Mutational analysis of a nanobody designed against a Rotaria ubiquitin-like domain-containing protein

The target is a ubiquitin-like domain-containing protein from Rotaria, possibly a single domain of it: MRDFLQKKNMNDDVYRYHMKVQIEYASDIHQIIIMSHQSICVRDLQMKLYELFSVPPNGQRLVYKGIDLHCYPNATLESLSFKNNSLIRFVGVRFQEYR

The starting nanobody, numbered sequentially along the chain, is: QVQLVESGGGLVQAGGSLRLSCAVSGRTSSNDAMGWFRQAPGKEREFVATIIWSIGDTLYADSVKGRFTISRDTAKNMVFLQMNSLKIEDTALYYCAVAPSSPIIAVDSVGSYKYWGQGTQVTVSS

Computed backbone of the complex, before any changes:
């Protein structure tokens, strides 16, 4: 059932369940696709960035349209009005070790 | 288990065109990402293009945008890469790859791709 509905609504996936997001990290742009049928929250994105760049969520600063996303881990990307090709600036700083 | 076989590589003069094919066998999910990567001698494998199997949405590396087109034929389980206006810098071993569906996929990262073909050589001469 679910597979048939997804196939039937393929173009809607781009607007509801599928979007391309760009992550700027260390002067490089990385392409990420959000594929879930359910809302993805900032924490979910933080966990993926941890996997990709080895920066734990508490060391991540994520900036989108001047908003510090890392302050809102439970906010969905949909609630933050992400569009296809939205750009997030990622400043990865390790805070795990100081004197 | 997914298997990938690339074909269509060869020797071509700069400015020419080639079409690469990738035959996909085994089970794939409708939301898998299908990608092309390339590796020149002495360099790391780099992203070329990706297509989402079910919806046909595409992404390209900046270096190939406007020259290369990725497409798929869902009925034949094929992925294609049309390469136009080829440059000497496009010389590489070209790989077809599959990134299994997940809620978030970094489509330009080699680590996202679980299944890889053996590659097909593209050589661009002056």
């Amino acid at each position: 059932m679910r597979d048939f509905l997804q196939k039937k609504n393929m173009n809607d996936d781009v607007y509801r369940y599928h979007m391309k997001v760009q992550i700027e990290y260390a002067s490089d742009i990385h392409q990420i696709i959000i594929m879930s049928h359910q809302s993805i929250c900032v924490r979910d994105l933080q966990m993926k960035l941890y996997e990709l760049f080895s920066v734990p969520p508490n060391g991540q600063r994520l900036v989108y349209k001047g908003i510090d996303l890392h302050c809102y881990p439970n906010a969905t990307l949909e609630s933050l009005s992400f569009k296809n090709n939205s750009l997030i600036r990622f400043v990865g700083v390790r805070f795990q070790e100081y004197r | 288990q997914v298997q990938l076989v690339e074909s269509g590589g060869g020797l071509v003069q700069a400015g020419g065109s080639l079409r690469l094919s990738c035959a996909v066998s085994g089970r794939t999910s409708s939301n898998d990402a299908m990608g092309w990567f390339r590796q020149a001698p002495g360099k790391e494998r780099e992203f070329v293009a990706t297509i989402i199997w079910s919806i046909g949405d595409t992404l390209y590396a900046d270096s190939v945008k406007g020259r290369f087109t990725i497409s798929r034929d869902t009925a034949k389980n094929m992925v294609f890469l049309q390469m136009n206006s080829l440059k000497i810098e496009d010389t590489a071993l070209y790989y077809c790859a599959v990134a299994p569906s997940s809620p978030i996929i970094a489509v330009d990262s080699v680590g996202s791709y679980k299944y890889w073909g053996q590659g097909t050589q593209v050589t661009v001469s002056s």

All structures and binding outcomes below come from computation, and none has been measured.

The first variant carries S102L, I105V and D108L, all in the binder's CDR3. Originally, S102 grazes target M35, I105 forms a backbone hydrogen bond with target I33, and D108 lies against target H30 and Q31, hydrogen-bonding to the Q31 backbone. Predicted affinity is severely compromised, and the starting design remains the incumbent. No reliable pose emerges. Leucine cannot make aspartate's side-chain hydrogen bonds, which may matter, but the mutations cannot be judged separately.

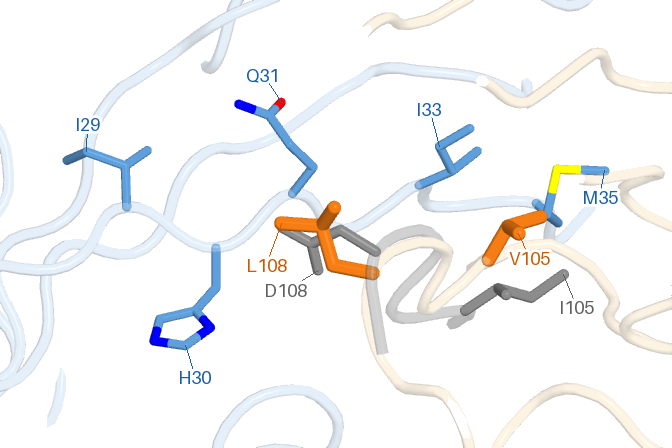
D108L and I105V, laid onto the earlier design's pose near target H30, Q31 and I33, with old side chains gray, new ones orange and target residues blue. Each close-up shows one of several predicted models, with close polar atoms joined by dashes; the text follows the consensus of the predictions, so the two can differ.

The next variant combines I105V with S54D and I55N in CDR2. Binder S54 has no stable partner, I55 rests on target H18, and I105 pairs with the backbone of target I33. Per the model, this combination probably lowers affinity sharply, and it is discarded. The complex is too uncertain to interpret, although replacing a hydrophobic contact with a polar amide at position 55 is one possible cause.

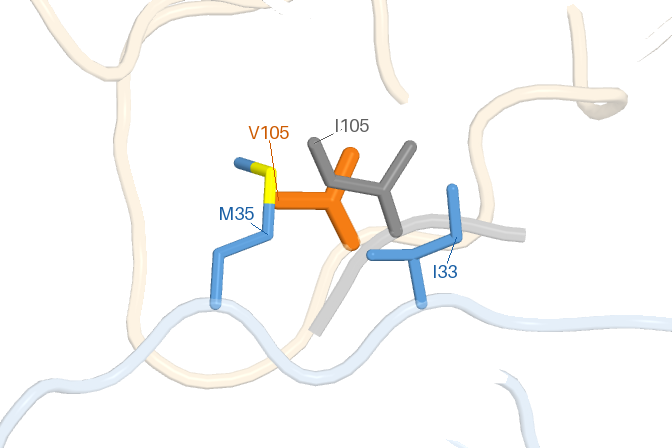
I105V with target I33 and M35.

A106D replaces a CDR3 alanine that touches L52 in a target helix. The variant's predicted binding falls far below the incumbent's, and no dependable pose is found. A carboxylate beside leucine would have to shed water with little compensation, which plausibly explains the loss.

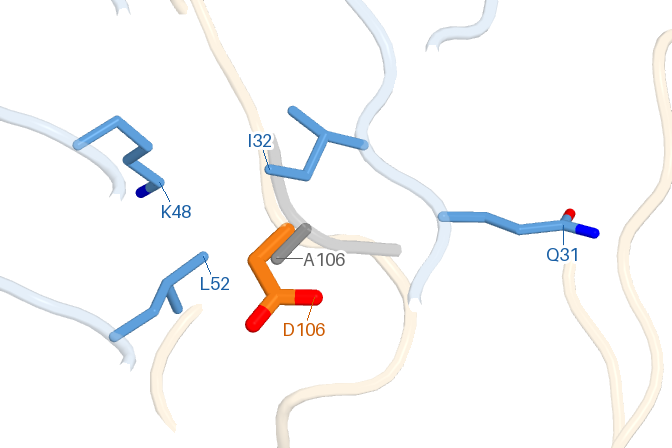
A106D with target Q31, I32, K48 and L52.

S54G, D57T and A106P are then introduced together. Binder S54 makes no lasting contact, D57 lies on target H18 and forms a salt bridge with target K20, and A106 touches target L52. Per the model, the set probably enhances recognition of the target, and it becomes the incumbent. G54 remains out of contact, T57 gives up the salt bridge but hydrogen-bonds to H18 while still resting on it, and P106 reaches target K48 as well as L52. Proline may stiffen the loop while adding compact nonpolar surface, though the gain belongs to the three mutations jointly.

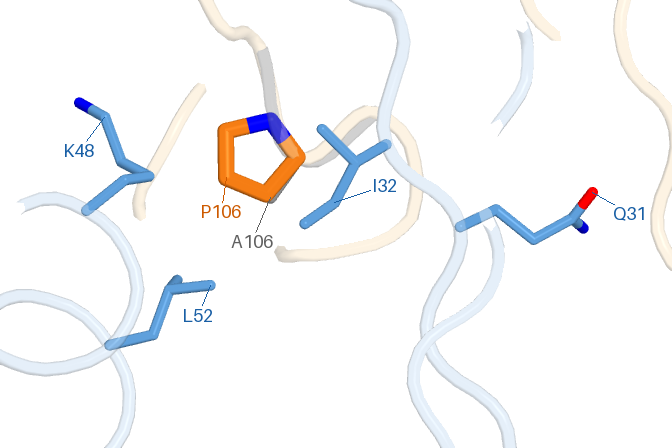
A106P with target Q31, I32, K48 and L52.

D108G removes the binder side chain that sits against target H30 and Q31 and hydrogen-bonds to the Q31 backbone. Introduced into this binder, it is a major predicted setback and is not retained. G108 only brushes Q31, having lost both the hydrogen bond and the H30 contact. The aspartate appears to secure this end of CDR3, and glycine's flexibility may add to the cost.

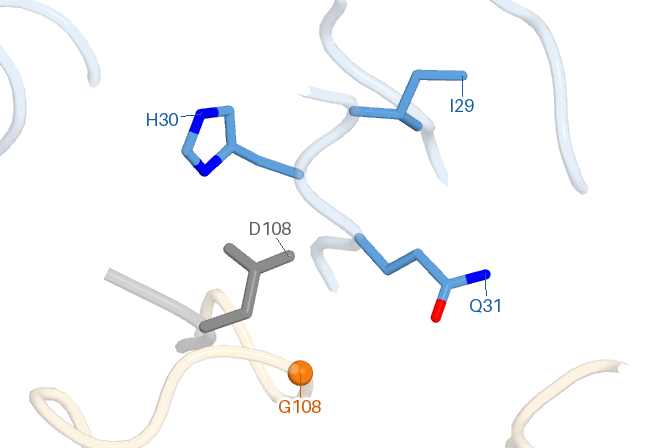
D108G with target I29, H30 and Q31.

Another variant carries T57I, P106V and D108N. In the incumbent, T57 hydrogen-bonds to target H18, P106 meets target K48 and L52, and D108 engages target H30 and Q31. Together these mutations bring a decline in predicted binding, so the incumbent stands. I57 touches H18 without the hydrogen bond, and V106 exchanges K48 for target I32 while keeping L52. N108 retains the aspartate's contacts and also hydrogen-bonds to the backbone of target I29. That extra bond seems not to offset what is lost, whether the threonine hydroxyl, the proline ring or the negative charge.

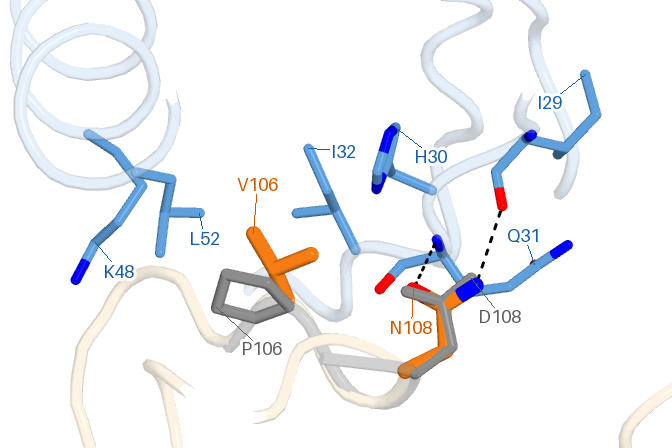
P106V and D108N with target I29, H30, Q31, I32, K48 and L52.

P106D replaces the binder proline lying against target K48 and L52. Expected affinity is heavily compromised, and proline is kept. The model cannot place this variant with confidence. Although K48 might seem a natural partner for an acid, the result echoes A106D and suggests that the site is better read as a nonpolar surface, formed by leucine and the aliphatic stem of lysine.

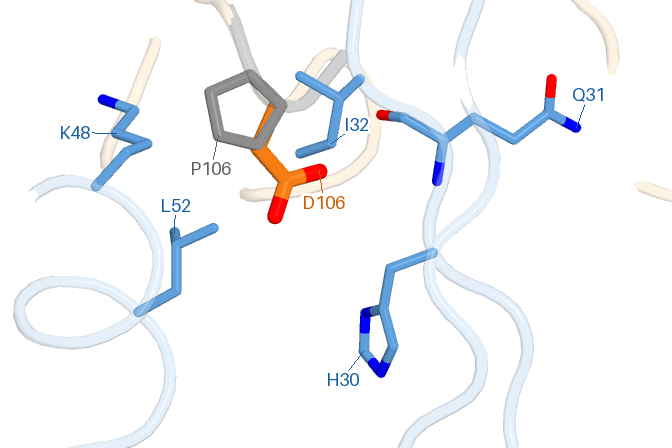
P106D with target H30, Q31, I32, K48 and L52.

P106D is next combined with T57F and D108S. The original binder residues contact target H18 from position 57, K48 and L52 from 106, and H30 and Q31 from 108. The model indicates that affinity probably drops steeply, and the variant is set aside without a credible pose. Because P106D alone produces a similar loss, little can be learned about the phenylalanine or the serine.

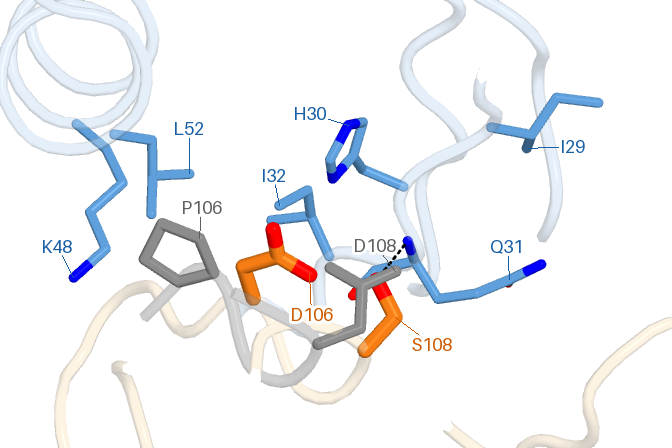
P106D and D108S with target I29, H30, Q31, I32, K48 and L52.

P103A, I104L and D108H all alter CDR3. Binder P103 shares a backbone hydrogen bond with target M35, I104 nestles among target I40, D44 and K48, and D108 holds target H30 and Q31. In the prediction, this variant greatly underperforms the incumbent and is dropped. With no trustworthy pose, the cause is unresolved: alanine could loosen the loop, leucine branches differently from isoleucine, and histidine changes both size and charge.

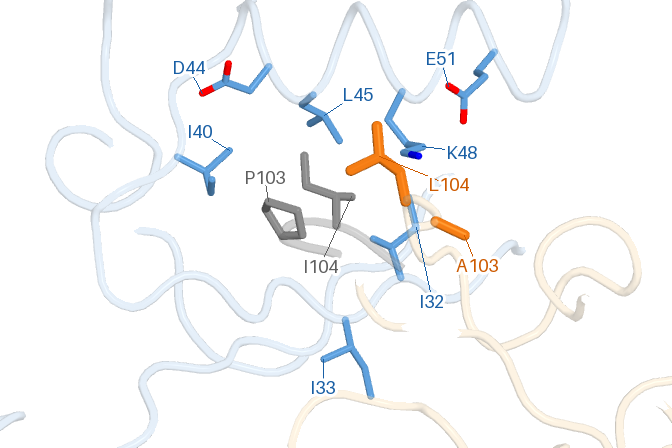
I104L and P103A, laid onto the earlier design's pose near target I33, I40, D44, L45 and K48.

P106L puts a larger hydrophobic residue in place of the binder proline that contacts target K48 and L52. Per the model, it probably impairs recognition, and the incumbent is unchanged. L106 keeps both partners and also reaches target I32 and F53, so the contacts alone do not explain the decline. A compact residue that restrains the backbone may be worth more here than broader packing.

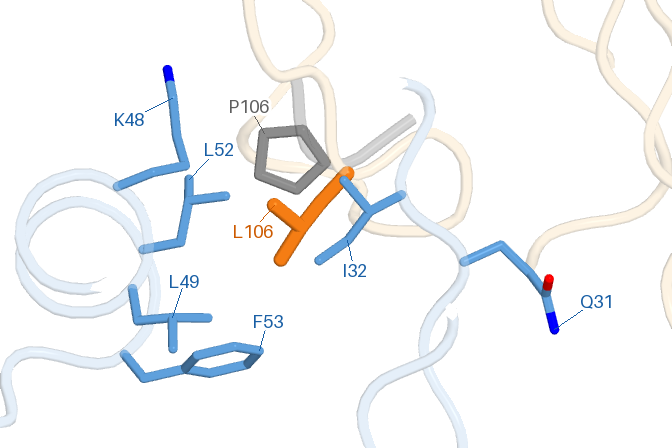
P106L with target I32, K48, L52 and F53.

The following variant carries G54A, L59F and S102K. Binder G54 has no regular partner, L59 in CDR2 lies across target K20, Q31 and I33, and S102 skims target M35. Introduced together, they are predicted to be roughly neutral for binding and are not adopted. A54 and K102 stay peripheral, while F59 trades Q31 for target I32. Elsewhere, binder I105 gains packing against I33, but I52 loses M35 and T57 loses its hydrogen bond to H18. These gains and losses may simply cancel.

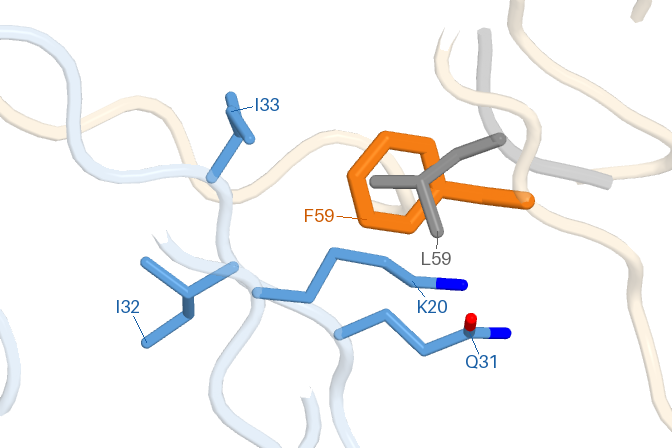
L59F with target K20, Q31, I32 and I33.

P103I changes the binder proline whose backbone hydrogen-bonds to target M35. This mutation yields a decline in computed binding and is not carried forward. I103 preserves the hydrogen bond and adds a contact with target I40. As at position 106, a new hydrophobic contact accompanies a poorer prediction, perhaps because the proline helps hold CDR3 in its binding conformation.

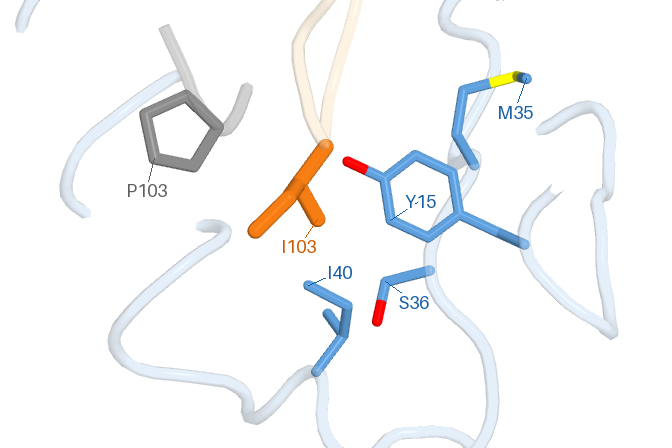
P103I with target Y15, M35, S36 and I40.

S102M enlarges a binder serine that makes only glancing contact with target M35. Predicted affinity is strongly compromised, so serine stays. No convincing pose is obtained, and so marginal a contact does not explain the result. Size alone is an unlikely cause, since lysine was tolerated here alongside other mutations. A hydrophobic side chain might instead disturb the loop, which would also fit the earlier variant containing S102L.

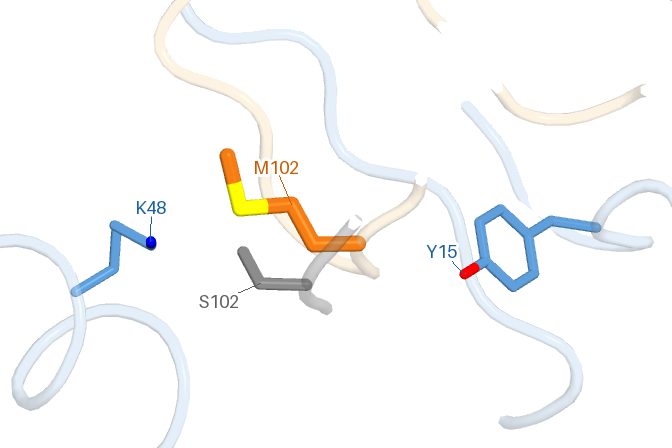
S102M with target Y15 and K48.

W53S replaces a CDR2 tryptophan that has no persistent contact with the target. Per the model, it probably boosts affinity, and the variant becomes the incumbent, retaining S54G, D57T and A106P. S53 does not touch the target either, but binder I104 now also packs against target L45. The effect is presumably indirect, with removal of the bulky ring letting the loops settle more closely onto the target.

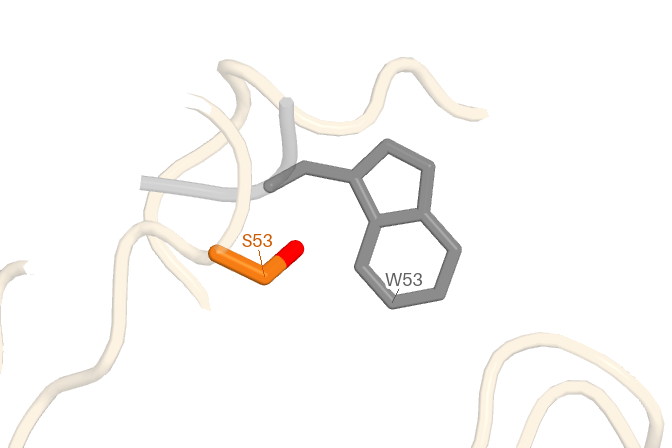
W53S, with no target residue close enough to be drawn.

I105V is now tested alone, shortening the binder residue whose backbone pairs with target I33. Its predicted binding parallels that of the incumbent, which is retained. V105 makes the same hydrogen bond, consistent with a position that works through its main chain and accepts either β-branched residue. The large losses in the first two variants therefore probably owe more to their other mutations.

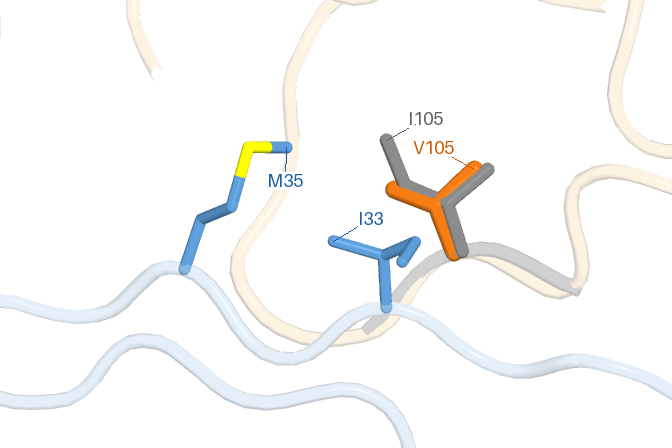
I105V with target I33 and M35.

I55Q alters a binder isoleucine that, in the current incumbent, packs against target Y15, H18 and M35. The model suggests that recognition is severely impaired, and isoleucine is kept. Q55 still touches H18 and hydrogen-bonds to it, but leaves Y15 and M35. Binder N31 shifts from Y15 to M35, while I104 loses target L45 and P106 loses target I32. A hydrogen bond appears to be a poor substitute for nonpolar packing here, in keeping with the variant containing I55N.

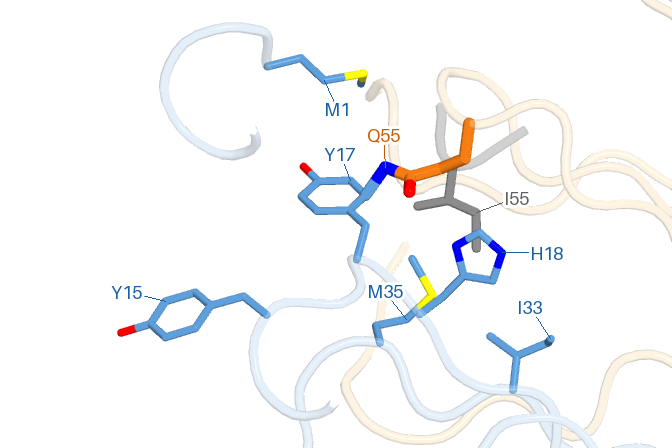
I55Q with target Y15, H18, I33 and M35.

A further variant combines S102L, P106D and D108T. In the incumbent, S102 brushes target M35, P106 sits against target I32, K48 and L52, and D108 binds along target H30 and Q31. Introduced into this binder, the set is a large setback for predicted binding and is rejected. No pose can be assigned reliably. Aspartate at 106 could account for this by itself, leaving the other contributions unknown.

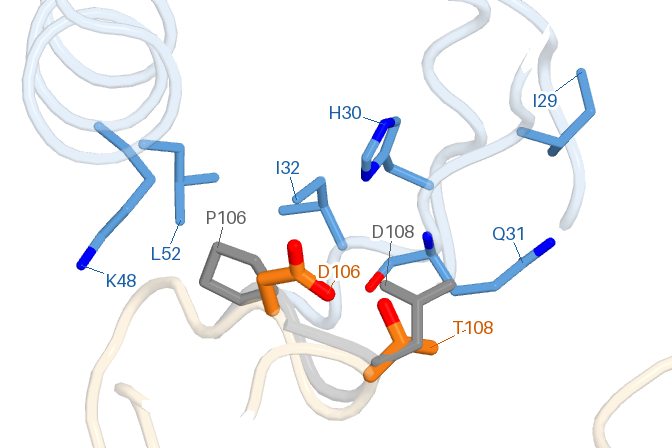
P106D and D108T with target I29, H30, Q31, I32, K48 and L52.

The best design overall carries W53S, S54G, D57T and A106P. It has a confidently modelled interface and is predicted to bind far better than the starting nanobody.

Its sequence is: QVQLVESGGGLVQAGGSLRLSCAVSGRTSSNDAMGWFRQAPGKEREFVATIISGIGTTLYADSVKGRFTISRDTAKNMVFLQMNSLKIEDTALYYCAVAPSSPIIPVDSVGSYKYWGQGTQVTVSS

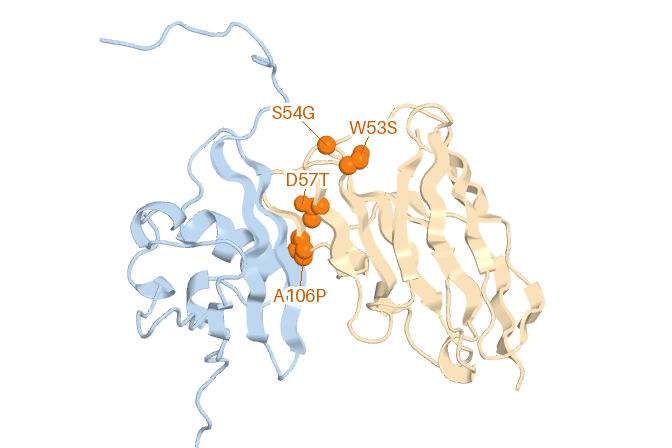
The final complex, with the target pale blue, the binder pale orange and side chains that differ from the start shown as orange spheres.

Against this target, the predictions favor a CDR3 that runs along an exposed strand, with the backbones of binder P103, I105 and V107 hydrogen-bonded to target M35, I33 and Q31, respectively. Proline is preferred to isoleucine at 103, whereas isoleucine and valine serve about equally at 105. Binder I104 packs against target I40, D44, L45 and K48, although it was never varied alone. Position 106 appears to need a compact nonpolar residue against target I32, K48 and L52, with proline present in the best design. Position 108 favors aspartate, lying on target H30 and hydrogen-bonding to the Q31 backbone.

In CDR2, the modelled interface relies on hydrophobic side chains: binder I52 on target I33 and M35, I55 on Y15, H18 and M35, and L59 on K20 and I33. Binder N31 and S101 add hydrogen bonds to target Y15. Serine is favored over tryptophan at binder position 53, and the starting salt bridge from position 57 appears dispensable. The predictions argue against aspartate at 106, glycine at 108, a polar amide at 55 and methionine at 102, and against exchanging either CDR3 proline for a larger hydrophobic residue merely to gain contact.